The binder, a nanobody, covers a patch of large ribosomal subunit protein bL21 where short strands meet loops. This surface offers backbone groups for hydrogen bonding, along with nonpolar side chains set among acidic and amide ones. The structures and binding effects described here come from a structure prediction model, so they are plausible estimates rather than measurements.

Target sequence: MYAVIKTGGKQYRVEVGNKLKVETLPAEVGSDIQLDQVLMIADGEAISAGAPLLDQAKVSATVVSHGRHDKIRIFKMRRRKHYRKQQGHRQNYTEIQITGISA

Starting binder sequence: QVQLQESGGGLVQAGGSLRLSCAASGGTDSIFVMGWFRQAPGKEREFVAASIASLGVSRYADSVRGRFTISRDNAKNTVYLEMNSLKPEDTAVYYCAAGIDEYLPPVYEEAYDFWGQGTQVTVSS

Predicted starting complex, target first:
């Protein structure tokens, strides 16, 4: 059984127990969240697809960690003085673990 | 200035259902999170549910998880709270709130900049 979800403008195929890195979420480590933009659920050959979303479907997850991607690209111009770092060459993420899929 | 208007409160028997609505007007383009809090007589206001539409994420207080569902109609700038399997302990004034802060967790009142007037929900036994 798997679902396709959308968060932070990206789509992910997920199964219970999967860990994935998504756009930063304002939630503490250990917090439970629901991903409510579910595009489809597949259970064997039984496929439910939304038009565009399955409004009653929910995917549950727990926040595992927050982090930054490794440095890969060009240093970006800073825009705000209160930022601790010039984050133009790094992107923040939240790691979540899928705990449930329901329709 | 963002303004919030709740509706849908009322009196219901235990085990019943209600749907609350909260319409947002004014400078709504900056809103990041919308949520619901409630305050029972003699108690502090507590978090119920929140929706971050841009991320497709919702949060629920443990006491309502599985019974309440938050949803949002972005075209109408309206958030809903579908409340099922209501219990007498759900009796409270329910407040809609909206926030522009993208960093504070939505369970905290500090994440919210605008508040509605509240709508009474009474669940009789």
């Amino acid at each position: 059984m798997y679902a396709v979800i959308k968060t932070g403008g990206k789509q992910y195929r997920v199964e219970v127990g999967n860990k994935l890195k998504v756009e930063t979420l304002p939630a503490e480590v250990g917090s439970d969240i629901q991903l409510d933009q579910v595009l489809m659920i597949a259970d064997g050959e039984a496929i439910s697809a939304g038009a565009p979303l399955l409004d009653q479907a929910k995917v549950s997850a727990t926040v595992v960690s927050h982090g930054r991607h490794d440095k890969i690209r060009i240093f970006k111009m800073r825009r705000r003085k209160h930022y601790r770092k010039q984050q133009g060459h790094r992107q923040n993420y939240t790691e979540i673990q899928i705990t449930g899929i329901s329709a | 200035q963002v303004q919030l208007q709740e509706s849908g409160g009322g009196l219901v028997q235990a085990g019943g259902s209600l749907r609350l609505s909260c319409a947002a007007s004014g400078g709504t383009d900056s809103i990041f999170v919308m949520g619901w809090f409630r305050q029972a007589p003699g108690k502090e206001r507590e978090f119920v549910a929140a929706s971050i539409a841009s991320l497709g994420v919702s949060r629920y207080a443990d006491s309502v998880r599985g019974r309440f569902t938050i949803s949002r109609d972005n075209a109408k700038n309206t958030v809903y709270l579908e409340m099922n399997s209501l219990k007498p302990e759900d009796t409270a004034v329910y407040y809609c709130a909206a926030g522009i802060d993208e960093y504070l967790p939505p369970v905290y009142e500090e994440a919210y900049d605008f508040w509605g007037q509240g709508t009474q929900v009474t669940v009789s036994s």

Numbering is sequential along each chain and follows no antibody scheme. In the starting design, the binder's CDR2 loop pairs backbone to backbone with the target, Gly56 with Asp36 and Ser58 with Gln34. Between them, binder Val57 rests against target Leu25 and Ile33. Nearby, binder Phe32, Ile52, Pro105 and Pro106 gather around target Pro26. Each step makes two substitutions in the working design, meaning the best design so far, and is judged against it.

## Step 1: positions 59 and 104

Arg59 to Tyr with Leu104 to Gly underperforms the starting design in silico. Tyrosine keeps the arginine's contact with target Ile33 but hydrogen bonds to the backbone of Pro26 instead of Asp32. Position 104 only grazes target Pro26 either way. Binder Phe32 loses its contact with that proline, which may outweigh the gains elsewhere.

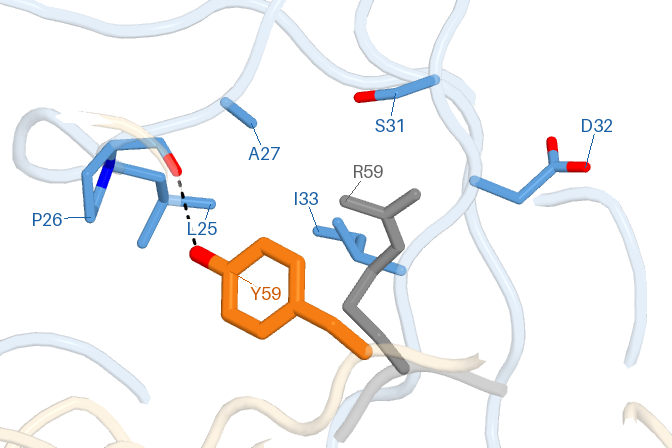
Arg59 to Tyr, with the old side chain gray, the new one orange, and target residues, including Pro26, Asp32 and Ile33, blue. Each close-up shows one of several predicted models, with close polar atoms joined by dashes; the text counts only contacts that most of the models share.

## Step 2: positions 58 and 106

Ser58 to Tyr with Pro106 to Thr underperforms by a wide margin in silico. The original residues pair with target Gln34 and lie against Pro26, respectively. The variant cannot be placed reliably on the target, perhaps because both parts of the interface are disturbed at once.

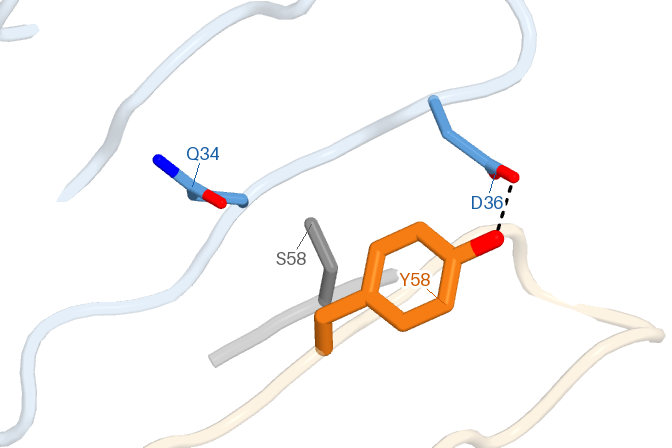
Ser58 to Tyr beside target Gln34 and Asp36.

## Step 3: positions 55 and 58

Combining Leu55 to Pro with Ser58 to Asn gives a design that greatly underperforms in silico. Binder Leu55 had touched target Leu25 and made a backbone hydrogen bond to Thr7, but no dependable arrangement now emerges. Proline's rigid ring could distort CDR2, although this step does not separate the two substitutions.

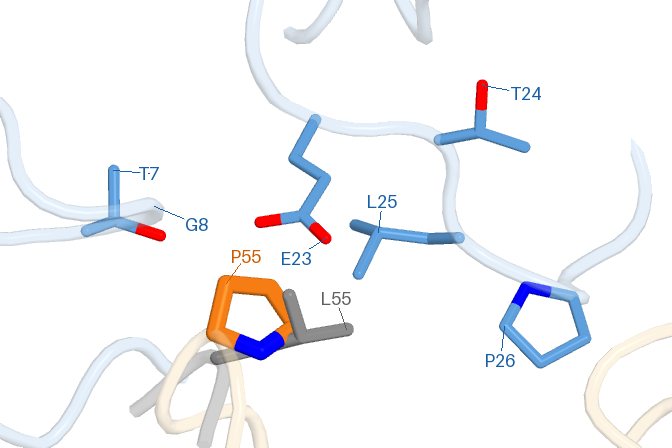
Leu55 to Pro near target Thr7, Glu23 and Leu25.

## Step 4: positions 32 and 103

With Phe32 to Ile and Tyr103 to Arg, the binder underperforms in silico. Isoleucine loses the contact that phenylalanine made with target Pro26, while position 103 stays at the fringe of that residue. Aromatic faces sit well against proline rings, so the missing phenyl ring is a plausible cause.

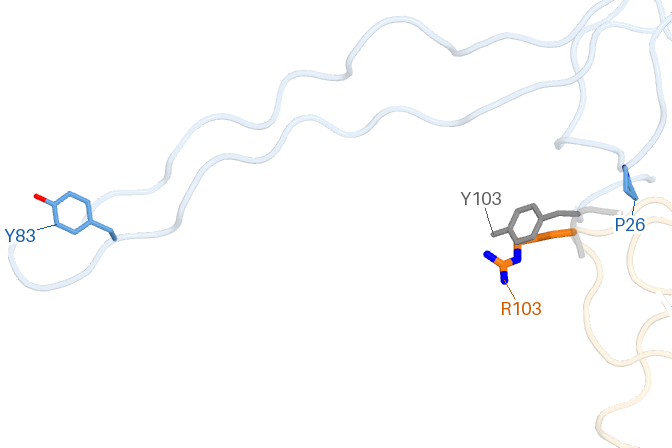
Tyr103 to Arg with target Pro26 and Tyr83.

## Step 5: positions 59 and 104

Arg59 to Lys plus Leu104 to Tyr underperforms heavily in silico. Lysine preserves the charge and the hydrogen bond to the backbone of target Asp32, but leans on Asp32 instead of Ile33. Position 104 remains marginal. This suggests that position 59 contributes more than a positive charge, though so modest a shift hardly explains the size of the drop.

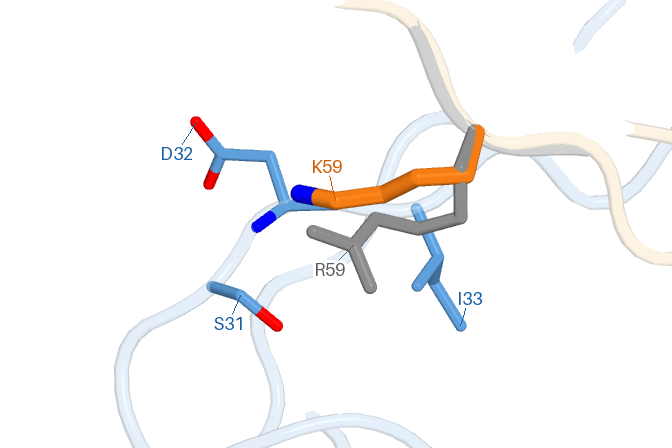
Arg59 to Lys near target Ser31, Asp32 and Ile33, with the old binder laid onto the new pose.

## Step 6: positions 102 and 105

Glu102 to Arg with Pro105 to Leu markedly underperforms in silico. Arg102 forms a salt bridge with target Glu23, and Leu105 extends the former proline's contact from target Pro26 to Ala27 and Glu28. Binder Tyr108 stops resting against Glu28. The contacts look mostly favorable and do not account for the result.

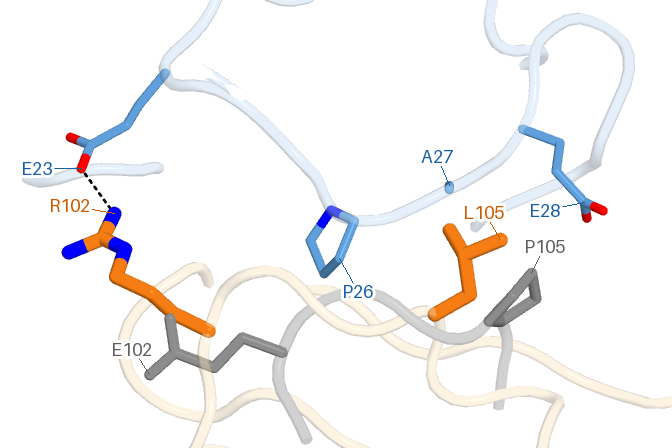
Pro105 to Leu and Glu102 to Arg with target Glu23, Pro26, Ala27 and Glu28.

## Step 7: positions 58 and 104

Ser58 to Tyr, now paired with Leu104 to Val, underperforms severely in silico. The pairing with target Gln34 gives way to an uncertain placement of the whole binder. Two Tyr58 variants with different partners have now behaved alike, suggesting that a large ring fits poorly beside this strand.

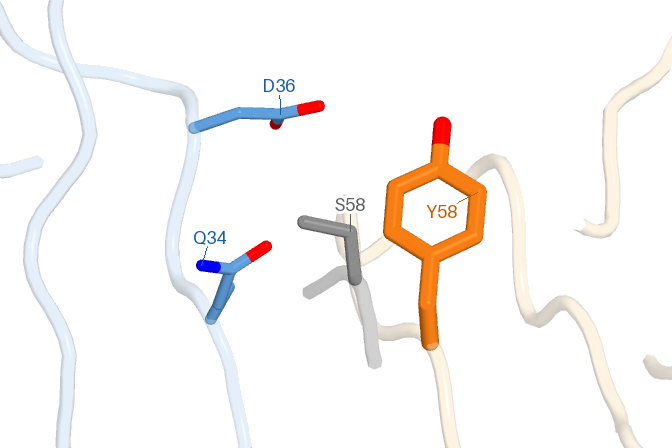
Ser58 to Tyr next to target Gln34 and Asp36.

## Step 8: positions 52 and 56

The variant carrying Ile52 to Met and Gly56 to Val greatly underperforms in silico. Ile52 had met target Pro26 and Gly56 had paired with Asp36, but the new contacts cannot be assigned. Glycine lets backbones approach closely and bend in unusual ways, which a branched valine may prevent.

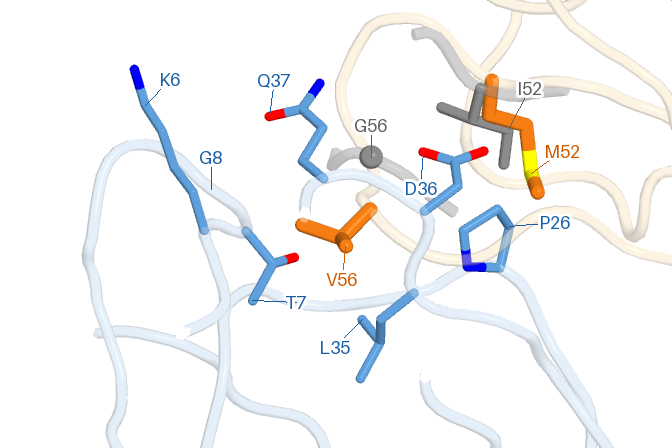
Gly56 to Val and Ile52 to Met, laid onto the earlier pose, near target Thr7, Pro26 and Asp36.

## Step 9: positions 56 and 103

Gly56 to Gln with Tyr103 to His underperforms by a large margin in silico, and the model finds no convincing complex. Tyr103 had only brushed target Pro26, so the likelier cause is the side chain added where Gly56 bonds to target Asp36.

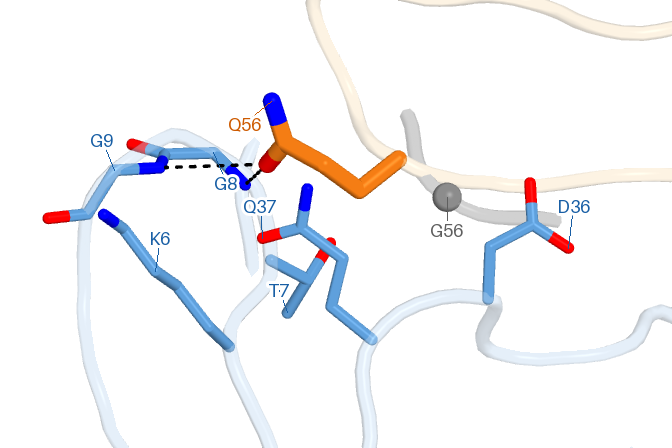
Gly56 to Gln among target Thr7, Asp36 and Gln37.

## Step 10: positions 52 and 53

Together, Ile52 to Gln and Ala53 to Val underperform sharply in silico, leaving the binding geometry unresolved. Glutamine puts a polar amide where isoleucine met the nonpolar ring of target Pro26. Valine adds bulk where the alanine's backbone bonded to target Gln37. Either could be responsible.

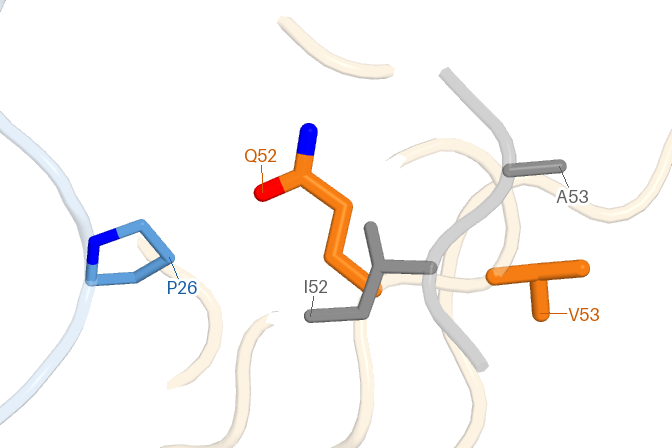
Ile52 to Gln and Ala53 to Val with target Pro26.

## Step 11: positions 59 and 108

Arg59 to Ser with Tyr108 to Leu substantially underperforms in silico, and no trustworthy complex is predicted. Serine is probably too short to replace arginine against target Asp32 and Ile33. Leucine's side chain, for its part, cannot hydrogen bond to target Glu28, the tyrosine's former partner.

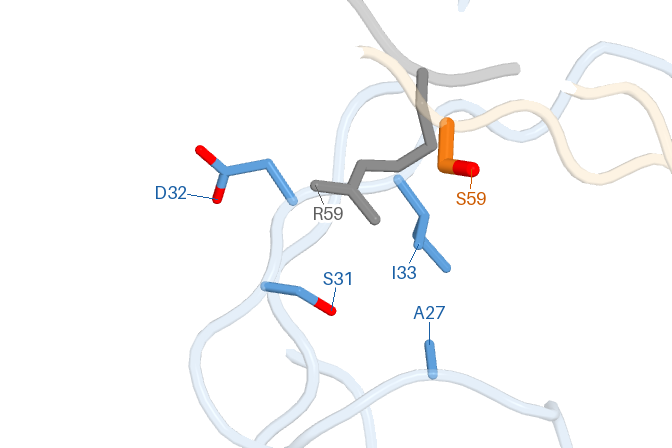
Arg59 to Ser near target Ser31, Asp32 and Ile33.

## Step 12: positions 55 and 59

After Leu55 to Tyr and Arg59 to Tyr, the design underperforms heavily in silico. Tyr55 retains the contacts with target Thr7 and Leu25. Tyr59 touches target Ala27 and Ile33 but lacks the bond to Asp32, and binder Asp62 comes near that like-charged residue. As in step 1, binder Phe32 loses target Pro26, so tyrosine at 59 may shift how the binder sits.

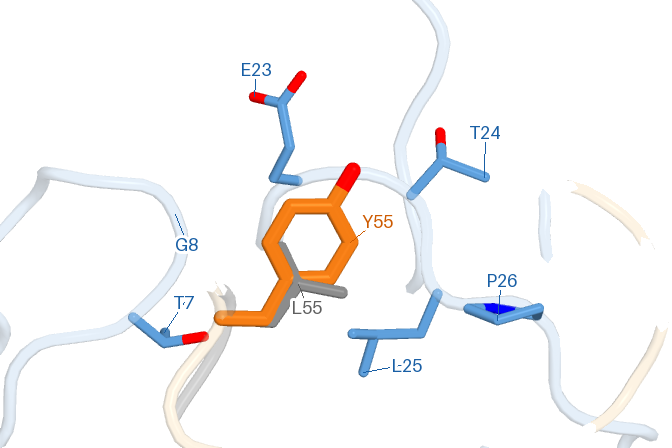
Leu55 to Tyr near target Thr7, Glu23 and Leu25.

## Step 13: positions 56 and 104

Gly56 to Asp with Leu104 to Trp underperforms severely in silico, and the binder's placement is uncertain. Aspartate brings bulk and negative charge to the position that paired with target Asp36. That seems a likelier problem than tryptophan at the peripheral position 104.

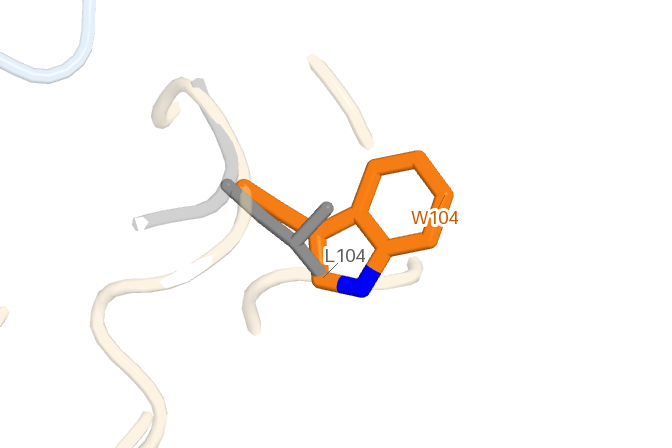
Leu104 to Trp, laid onto the earlier pose, with no target residue close enough to be drawn.

## Step 14: positions 58 and 108

Ser58 to Asn with Tyr108 to Lys outperforms the starting design in silico, and both substitutions enter the working design. Asn58 keeps the backbone pairing with target Gln34, nestles against that residue and adds hydrogen bonds to Gln34 and Asp36. Binder Tyr60 also gains a hydrogen bond to Gln34. Meanwhile, Lys108 gives up the tyrosine's hold on target Glu28, and binder Pro105 comes away from Pro26.

A compact amide that both donates and accepts hydrogen bonds suits this polar spot and probably drives the gain, though its effect is not isolated. The result also points to proline as the likelier problem in step 3, which shared Asn58.

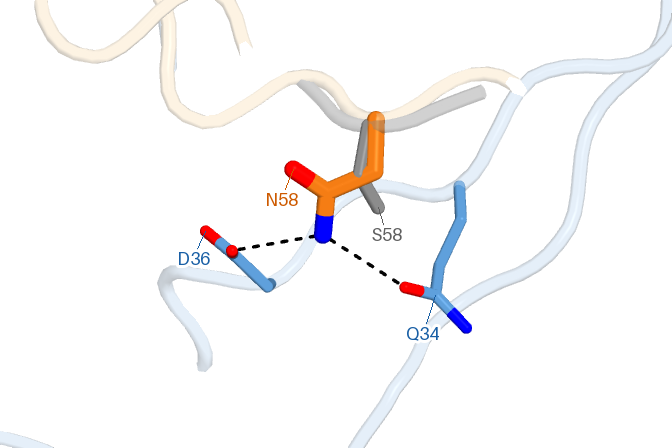
Ser58 to Asn beside target Gln34 and Asp36.

## Step 15: positions 56 and 58

Gly56 to Lys with Asn58 to Tyr greatly underperforms the new working design in silico. Both residues that pair with the target backbone become larger, the amide bonding to target Gln34 and Asp36 is removed, and no reliable arrangement remains. Crowding would fit the earlier results for tyrosine at 58 and for side chains at 56.

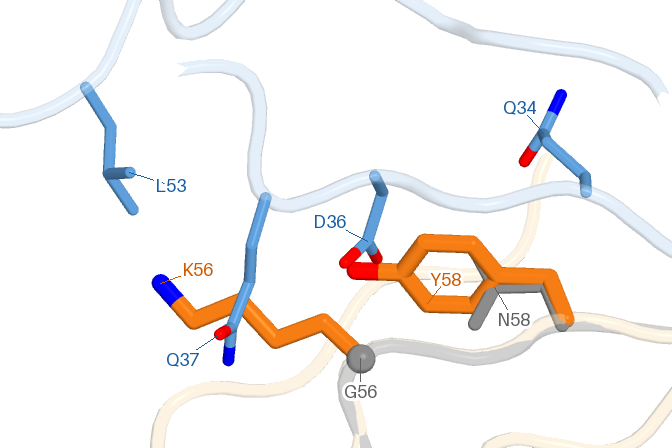
Asn58 to Tyr and Gly56 to Lys, laid onto the earlier pose, near target Gln34, Asp36 and Gln37.

## Step 16: positions 56 and 58

The pair Gly56 to Asn and Asn58 to Leu underperforms by a wide margin in silico, with no settled position on the target. Leucine is close to asparagine in size but cannot make its side-chain hydrogen bonds to target Gln34 and Asp36. Nonpolar, polar and charged replacements for Gly56 have now all accompanied large losses, suggesting a constraint of space or backbone shape.

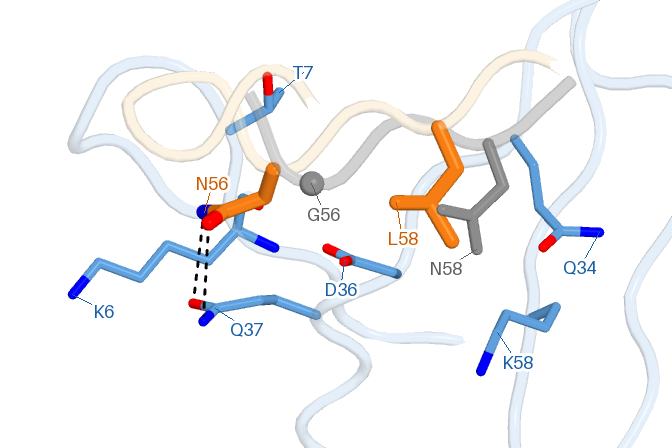
Gly56 to Asn and Asn58 to Leu near target Thr7, Gln34 and Asp36.

## Step 17: positions 53 and 103

With Ala53 to Met and Tyr103 to Asp, the variant outperforms the working design in silico, and both substitutions are carried forward. By this stage Ala53 only skims target Gln37, and Met53 has no consistent partner. Asp103, like the tyrosine, scarcely reaches target Pro26.

Binder Leu55 gains a backbone hydrogen bond to target Gln37 but loses contact with Leu25, and binder Asn58 lies less closely against Gln34. CDR2 may have settled differently, but the contacts do not clearly explain the gain or assign it to either substitution.

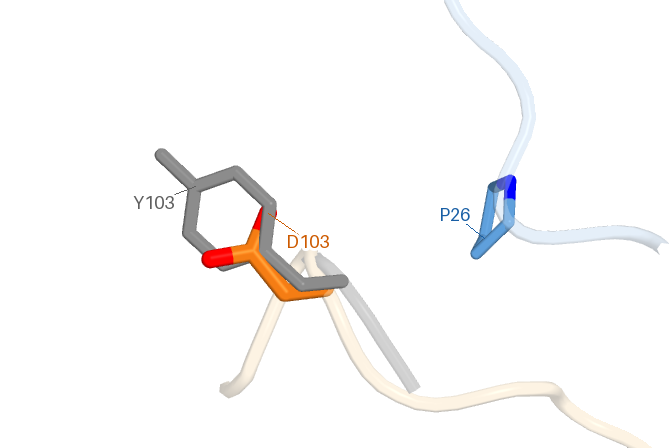
Tyr103 to Asp with target Pro26.

## Step 18: positions 103 and 106

Asp103 to Asn with Pro106 to Ser markedly underperforms in silico, and the complex is no longer well defined. Asp103 had little contact with target Pro26, whereas Pro106 lay directly against it. Serine may both remove that nonpolar contact and loosen the CDR3 loop.

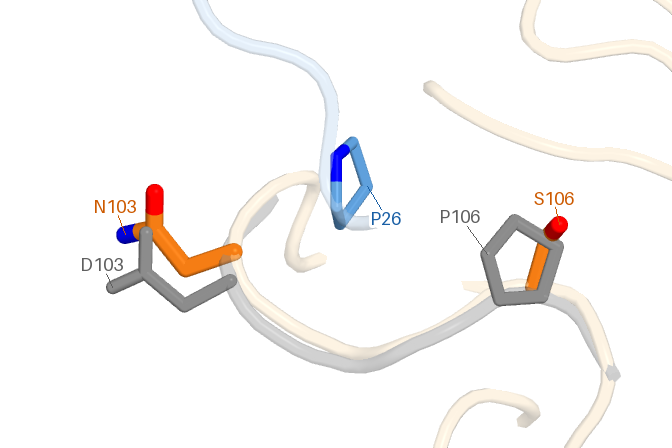
Asp103 to Asn and Pro106 to Ser, laid onto the earlier pose, with target Pro26.

## Step 19: positions 57 and 106

Val57 to Thr with Pro106 to Leu underperforms heavily in silico, yielding no dependable geometry. Threonine resembles valine in shape but brings a hydroxyl to the nonpolar target residues Leu25 and Ile33. Leucine keeps position 106 nonpolar but lacks the rigid ring that met target Pro26. Both changes may contribute.

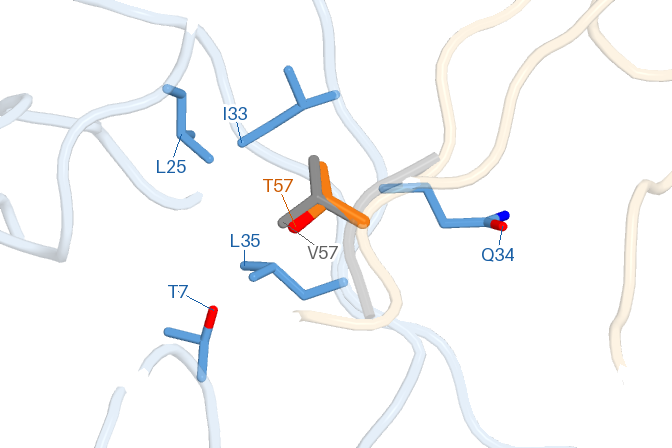
Val57 to Thr, laid onto the earlier pose, near target Leu25, Ile33 and Leu35.

## The resulting design and the target's preferences

The best design is that of step 17, which far outperforms the start in silico and has a confidently predicted interface. It carries Ala53 to Met, Ser58 to Asn, Tyr103 to Asp and Tyr108 to Lys.

Final binder sequence: QVQLQESGGGLVQAGGSLRLSCAASGGTDSIFVMGWFRQAPGKEREFVAASIMSLGVNRYADSVRGRFTISRDNAKNTVYLEMNSLKPEDTAVYYCAAGIDEDLPPVKEEAYDFWGQGTQVTVSS

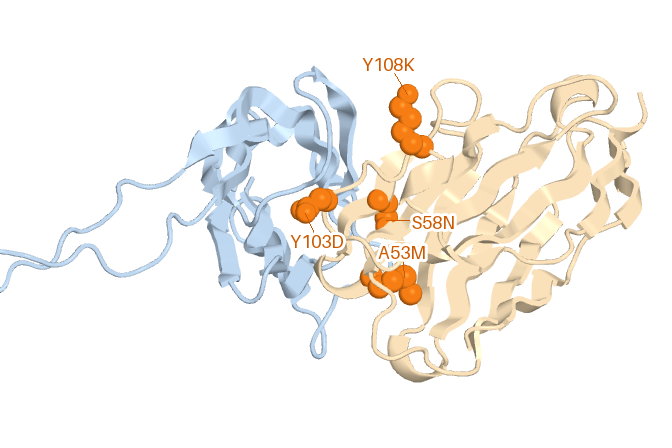
The whole final complex, with the target pale blue, the binder pale orange and the side chains that differ from the start as orange spheres.

The predictions favor a binder whose CDR2 lies closely along the target from Asp32 to Gln37. They prefer glycine at 56 to pair with Asp36, a nonpolar valine at 57 against Leu25 and Ile33, and asparagine at 58 to bond with Gln34 and Asp36. Arginine at 59 reaches target Ser31, Asp32 and Ile33, and the backbone of binder Leu55 bonds to Thr7 and Gln37. From the framework, Tyr60 engages target Gln34 and Arg72 forms a salt bridge with Asp36.

The second anchor is target Pro26, where the model favors an aromatic ring at binder position 32, an aliphatic side chain at 52 and proline at 106. Binder positions 53, 103 and 108 end with little direct contact and can accept some changes.

Because every substitution came paired, the warnings for single positions are inferences. The predictions argue against any side chain at 56, tyrosine or leucine at 58, proline at 55, and replacing Arg59 or Pro106. They favor keeping both anchors intact and adding hydrogen bonds with a compact polar side chain beside the paired backbones.